Lecture notes: changing a nanobody, edit by edit, against a bacterial transcriptional regulator

The target is an XRE family transcriptional regulator, and the sequence used here may be only one domain of it.

Target sequence: MNKYVTQLLEAVRKKTGCDTSDAVRWLAEQAGVSERTAWYWKQQEKLRTATEKNLGRIAEKLKR

Starting nanobody, with residues counted straight along the chain rather than by an antibody scheme: EVQLVESGGGLVQPGGSLRLSCAASGGTFNIFRMGWFRQAPGKEREFVAAINPSSGRTAYADSVKGRFTISADNSKNTAYLQMNSLKPEDTAVYYCAKFDRDLRVDWGQGTLVTVSS

Predicted structure:
């Protein structure tokens, strides 16, 4: 399990009260990828640097 | 700017019912979720129920499942929380929340619900 993606999804769930499916769907929309790709990211030990930067940009929305 | 107008709180006996309303005005095109959180004295604000207006998907805290029902009227940009079988532990200030797709949140003013004999 990717620790960063899991923590991001948990933050979405805690903030909004949504379940994991809704959080993954939201993440996919924000990243411009399919839901399958977002689920794939969750399963990976490491992500590409470009993906990590994109997720960092998305994570900043949780601080708003 | 989005504005939330809440109504429906009050005092009710255990086993009673109340219906909360939350009407959103302003920039409503970007609604991801609407729902309620509640805060009892001396406790942290906790999630109660929410609905994604576009899909109709709902979620509930375990403590309210089977007793509370959330719904939405998209033509009025309004969410409703039907609270049945109320218990003293449901006593709290109930805050409506609206989340846009960037997860920015707007909060209502809060509505007191008191469940007591």

Every structure and every change in binding described below was computed, not measured.

In step 1 the parent, meaning the best design so far, was the starting nanobody. Swapping in Phe99Lys gave what was predicted to be a weaker binder. Residue 99 sits in CDR3, the third binding loop, where the parent's Phe99 lay against Lys15 and Thr16 of the target. With Lys99 the model no longer settled on a reliable placement at the target. A likely reason is charge: the edit put a positive side chain where the target already presents the positive Lys15. The parent was kept.

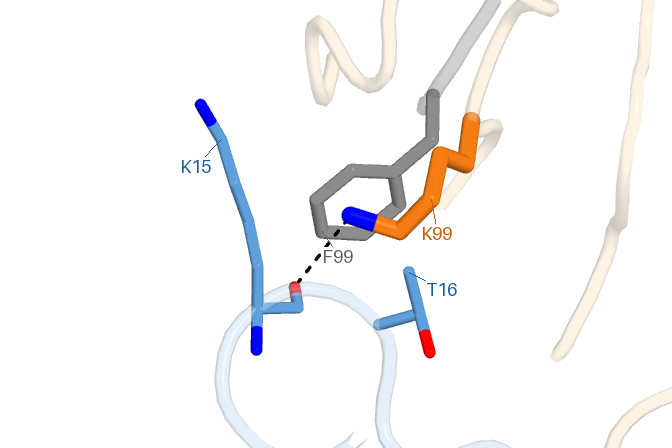
Close-up of Phe99Lys, with the old side chain in gray, the new one in orange, and the target's Lys15 and Thr16 in blue. Here and below, any dashes link polar atoms that lie close in one sampled model; only those that persist from model to model count as bonds in the text.

Step 2 combined Arg33Lys, Asn52Thr, Asp102Gly and Leu103Ile. The binder bearing all four was predicted to engage the target less tightly than the parent did. In the parent, Arg33 of CDR1 formed a salt bridge with the target's Asp22, and Asp102 of CDR3 formed one with the target's Lys61. Leu103 rested on the target's Val12, Trp26 and Leu62, while Asn52 of CDR2 only grazed Asp22. The edited binder had no dependable pose. Losing the negative charge opposite Lys61 may have contributed, but the four edits cannot be separated. The parent stayed in place.

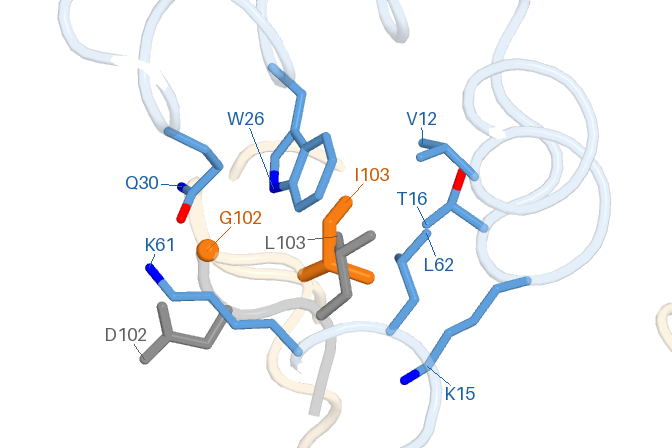
Close-up of Leu103Ile and Asp102Gly, with the target's Val12, Lys15, Thr16, Trp26, Gln30, Lys61 and Leu62.

Step 3 tested Ile31Thr in CDR1. Binding to the target after this edit was predicted, tentatively, to be unchanged. Neither Ile31 nor Thr31 made a lasting contact with the target, which fits the flat result. The neighboring Phe32 of the binder picked up a contact with the target's Thr16, with no visible benefit in the prediction. The parent was not replaced.

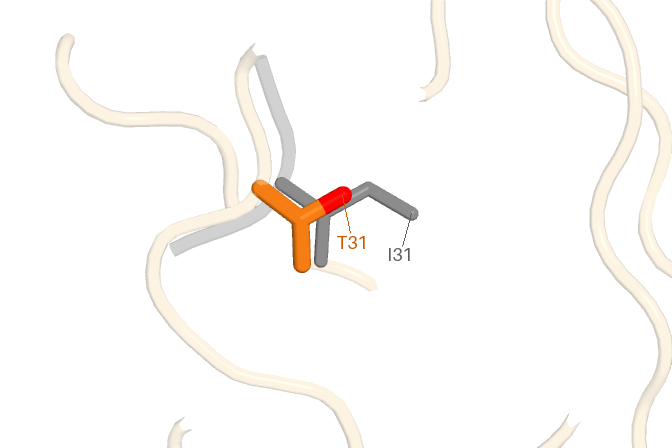
Close-up of Ile31Thr, where no target residue is close enough to be drawn.

Step 4 brought together Arg33Ala, Asn52Phe, Arg101Tyr and Val105Glu. Predicted binding deteriorated versus the parent. Arg33 had reached the target's Asp22, and Arg101 of CDR3 had held a salt bridge with the target's Glu29, with its backbone also hydrogen-bonded to Trp26 and Gln30. Val105 had touched nothing steadily. No trustworthy placement came out for the edited binder. Two positive side chains facing acidic target residues were removed together, a plausible cause, though the group does not show which edit mattered. The parent remained.

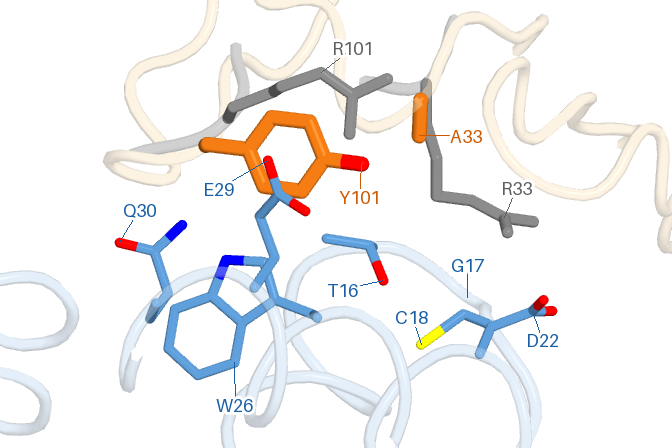
Close-up of Arg101Tyr and Arg33Ala, with the target's Thr16, Gly17, Cys18, Asp22, Trp26, Glu29 and Gln30.

What was modeled in step 5 was Asp102Glu in CDR3, and it appeared to leave predicted binding to the target about the same. Asp102 had lain against the target's Lys61 and formed a salt bridge with it, and Glu102 did both as well. The two side chains carry the same negative charge and differ by a little length, so the match is unsurprising. The parent carried on unchanged.

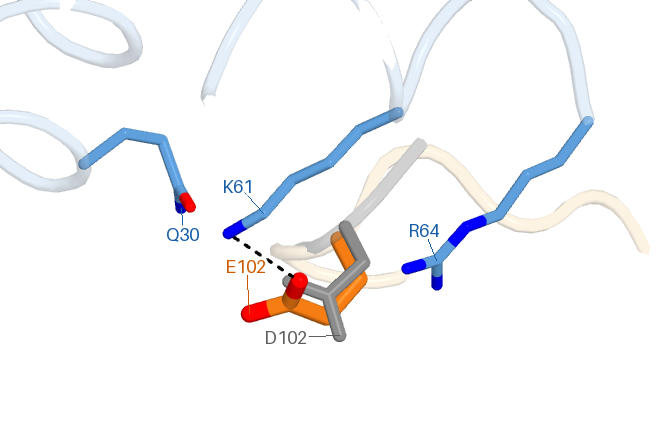
Close-up of Asp102Glu, with the target's Gln30, Lys61 and Arg64.

Step 6 changed Phe32Trp in CDR1. With this edit in place, binding to the target was predicted to be stronger than for the parent. Phe32 had rested on the target's Trp26 alone, whereas Trp32 covered Thr16, Cys18 and Trp26. The larger aromatic side chain probably helped by covering more of the target. Arg57 of the binder also gained packing against the target's Asp22. The Trp32 design became the parent.

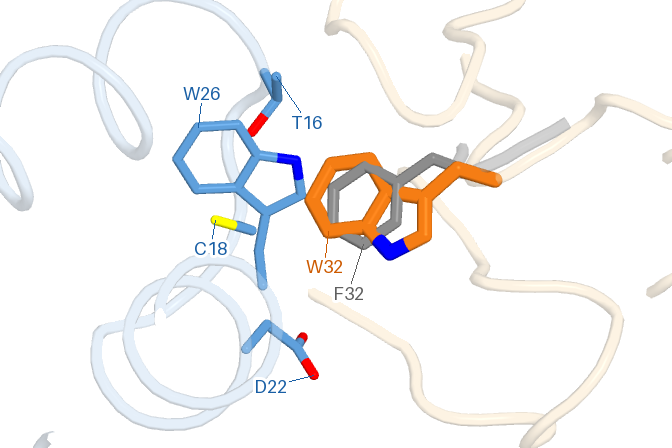
Close-up of Phe32Trp, with the target's Thr16, Cys18, Asp22 and Trp26.

Step 7 took up Arg33Gln in CDR1. Swapping it in gave what was predicted to be a stronger binder. Arg33 had a salt bridge with the target's Asp22, touched Cys18, and hydrogen-bonded to the backbone of Thr16 and Gly17. Gln33 kept only the bond to Thr16's backbone and lay against that residue. Around it, the binder's Trp32 and Asn52 came to rest on Asp22, and Ser55 hydrogen-bonded to it. These new contacts may have made up for the lost salt bridge, but the contacts alone do not settle why the trade was favorable. The Gln33 design became the parent.

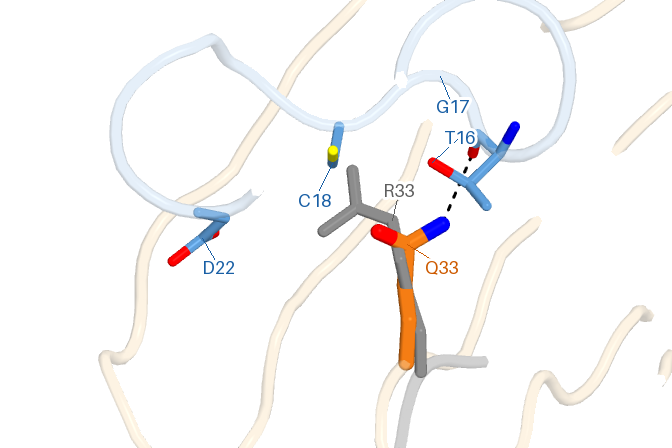
Close-up of Arg33Gln, with the target's Thr16, Gly17, Cys18 and Asp22.

Step 8 joined Arg57Ser, Phe99Asp, Leu103Ser and Arg104Leu. The binder bearing them was predicted to engage the target far less tightly than the parent did. Arg57 of CDR2 had formed salt bridges with the target's Asp19 and Asp22. Phe99 had covered Lys15 and Thr16, and Leu103 had lain against Val12, Thr16 and Trp26. Arg104 sat near the target's Arg64, a pairing of like charges. The edited binder could not be placed with confidence. Losing greasy surface and a positive charge in one stroke probably hurt, though the shares are unknown. The parent was retained.

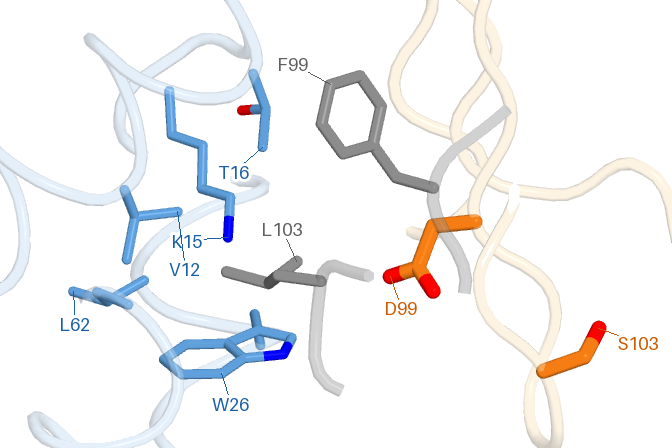
Close-up of Leu103Ser and Phe99Asp laid onto the earlier design's pose, with the target's Val12, Lys15, Thr16, Trp26 and Leu62.

Step 9 grouped Ala50Val, Ser54Lys, Asp102Thr and Arg104Ala. Binding to the target after these edits was predicted, tentatively, to be reduced. Val50 of CDR2 gained packing on the target's Gly17, but Thr102 lost the salt bridge that Asp102 had made with Lys61. The binder's Gln33 and Asn52 now hydrogen-bonded to Asp22, while Gln33 let go of Thr16. The missing charge pair is a reasonable suspect, not a proven one. The parent stood.

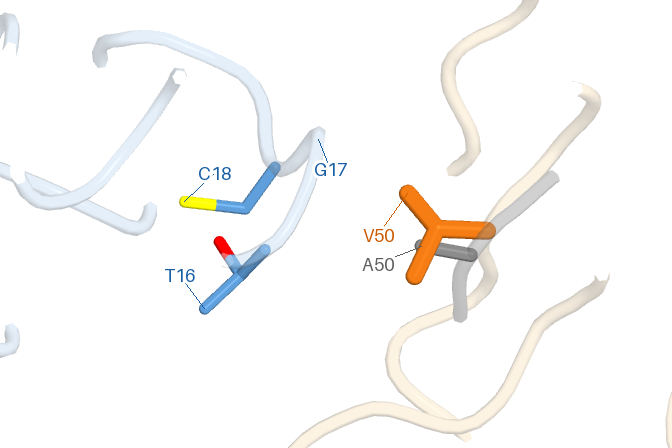
Close-up of Ala50Val, with the target's Thr16, Gly17 and Cys18.

Step 10 tried Ala50Leu by itself. Predicted binding deteriorated versus the parent. Ala50 had merely brushed the target's Thr16 and Gly17, while Leu50 lay firmly against Gly17 and Cys18. In exchange, the binder's Gln33 lost both its contacts with Thr16, and Asn52 came away from Asp22. The bulkier side chain may have crowded its neighbors. The parent was left as it was.

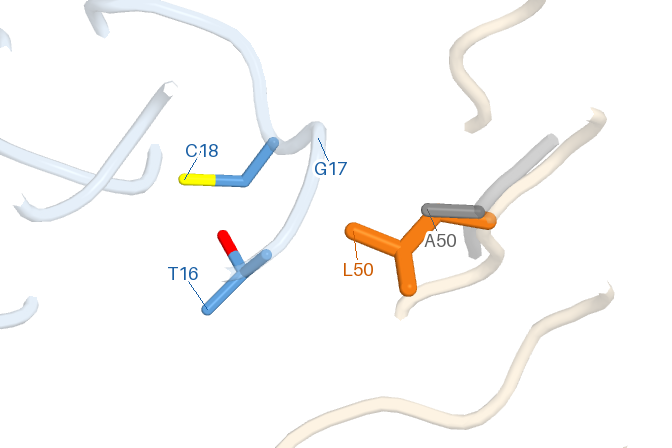
Close-up of Ala50Leu, with the target's Thr16, Gly17 and Cys18.

What was modeled in step 11 was Gln33Ala, Ala50Leu, Asn52His and Val105Pro together, and the set appeared to enhance predicted binding to the target by a large margin. Ala33 made no steady contact, Leu50 rested on the target's Thr16 and Cys18, and His52 lay against Asp22 as Asn52 had. Pro105 only skimmed Lys15. The binder's Phe37 gained contact with Thr16, and Arg57 with Arg25. Leu50 had fared worse beside Gln33, so the smaller Ala33 may have made room for it, but this group does not prove that. The four-edit design became the parent.

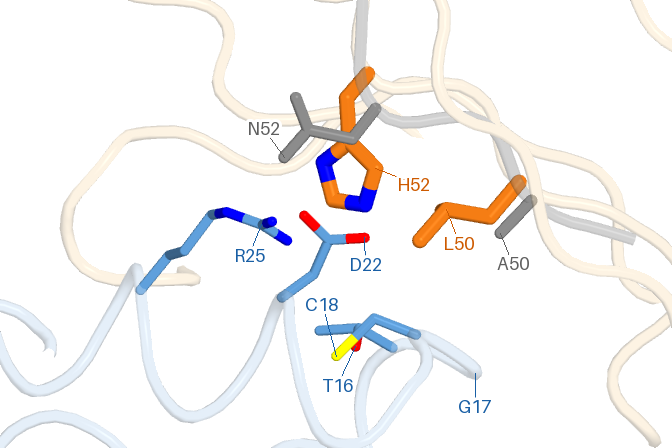
Close-up of Ala50Leu and Asn52His, with the target's Thr16, Gly17, Cys18, Asp22 and Arg25.

Step 12 put His52Leu, Arg57Ile, Thr58Ile and Arg104Leu into the parent. With them in place, binding to the target was predicted to be far weaker than for the parent. Leu52 and Ile57 still lay against the target's Asp22, and Leu104 gained packing on Arg64. What vanished was Arg57's salt bridge with Asp22. An uncharged side chain cannot replace that pairing, which probably explains part of the drop. The parent held its place.

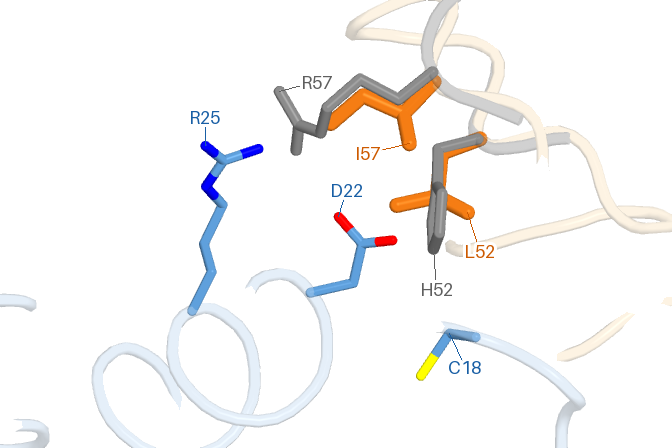
Close-up of Arg57Ile and His52Leu, with the target's Cys18, Asp22 and Arg25.

Step 13 examined Phe29Ser in CDR1. Swapping it in gave a design predicted to bind about as well as the parent. Neither Phe29 nor Ser29 had a steady contact with the target, so there was little at the interface to lose. The parent was unchanged.

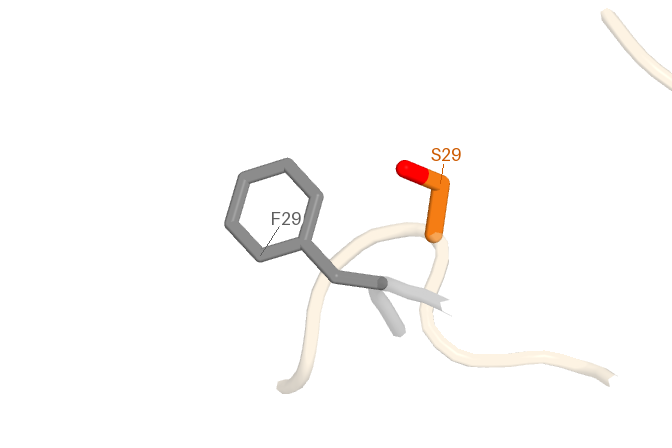
Close-up of Phe29Ser, where no target residue is close enough to be drawn.

Step 14 moved one residue along, to Asn30Ser. The binder bearing it was predicted to engage the target about as tightly as the parent did. Both side chains are small and polar, and neither touched the target steadily. Again the parent was unchanged.

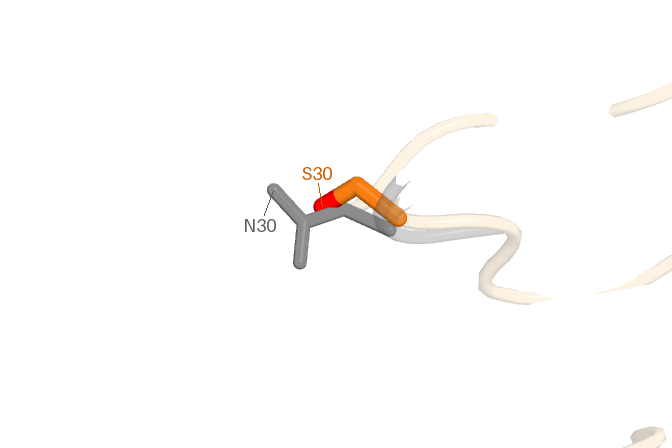
Close-up of Asn30Ser, where no target residue is close enough to be drawn.

Step 15 applied His52Asn in CDR2. Binding to the target after this edit was predicted, tentatively, to be greatly reduced. His52 had lain against the target's Asp22, which the smaller Asn52 hardly reached. The binder's Trp32 moved onto Asp22, but Phe37 lost Thr16 and Arg57 lost its packing on Arg25. The shorter reach of Asn52 probably mattered, along with these knock-on losses. The parent kept His52.

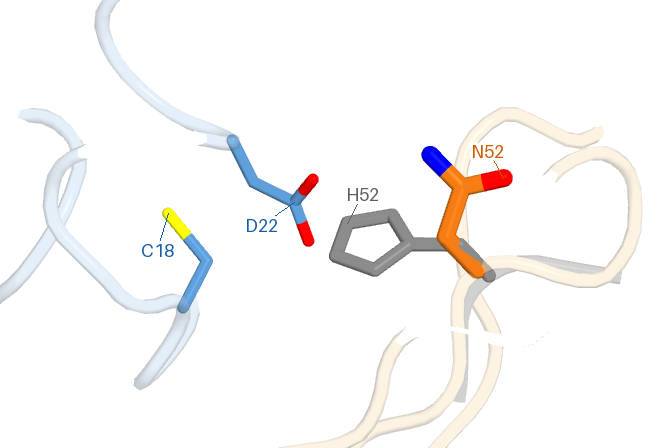
Close-up of His52Asn, with the target's Cys18 and Asp22.

Step 16 made the single edit Arg57Tyr in CDR2. Predicted binding deteriorated sharply versus the parent. Arg57 had packed on the target's Asp22 and Arg25 and formed a salt bridge with Asp22, despite the like charge of Arg25 nearby. No firm pose emerged for Tyr57. Tyrosine offers size but no positive charge, so the lost pairing with Asp22 is the likeliest cause. The parent was kept.

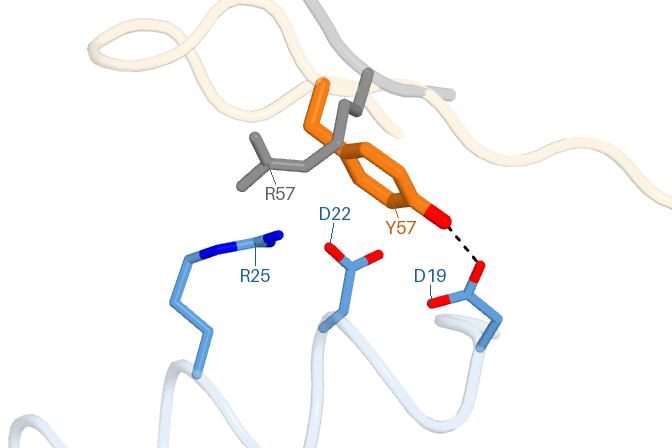
Close-up of Arg57Tyr, with the target's Asp19, Asp22 and Arg25.

The best design overall was therefore the one from step 11. It differs from the start by Trp32, Ala33, Leu50, His52 and Pro105, and its predicted binding is far stronger.

Final nanobody: EVQLVESGGGLVQPGGSLRLSCAASGGTFNIWAMGWFRQAPGKEREFVALIHPSSGRTAYADSVKGRFTISADNSKNTAYLQMNSLKPEDTAVYYCAKFDRDLRPDWGQGTLVTVSS

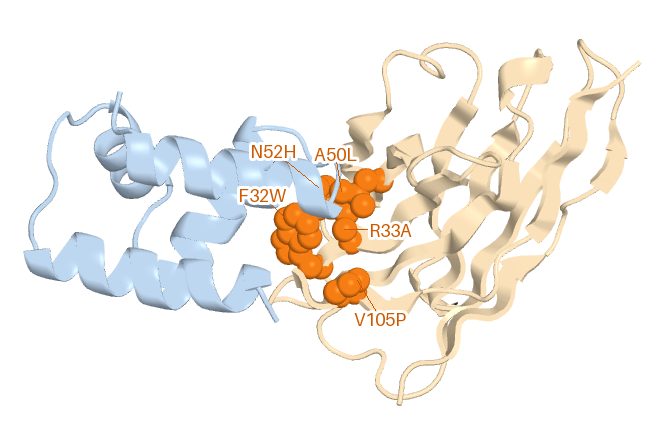
The whole final complex, with the target in pale blue, the binder in pale orange, and the side chains that differ from the start as orange spheres.

What does this target want from a binder? The predictions favor a positive charge at position 57, facing the target's Asp22: tyrosine alone was far worse, and serine and isoleucine appeared only in groups that failed badly. They favor an acid at 102 for Lys61, where aspartate and glutamate served equally. At 32 they favor a broad aromatic side chain over Thr16, Cys18 and Trp26.

In CDR3, Phe99 and Leu103 cover a greasy patch around Val12, Thr16 and Trp26, beside Lys15. A lysine at 99 was unfavorable by itself, and the polar or acidic replacements there came only in losing groups. Arg101, paired with Glu29, is worth keeping, though its one replacement was never tested alone.

Positions 33, 50 and 52 are best chosen together. Leucine at 50 looked poor beside Gln33 but belonged to the winning set with Ala33 and His52, and returning 52 to asparagine in that setting was costly. The share owed to Pro105 is unknown, as is the effect of replacing Arg104. Positions 29, 30 and 31 tolerated small polar side chains and offer little to gain from the edits tried. Above all, the predictions advise against giving up the charge at 57 or adding a positive one beside Lys15.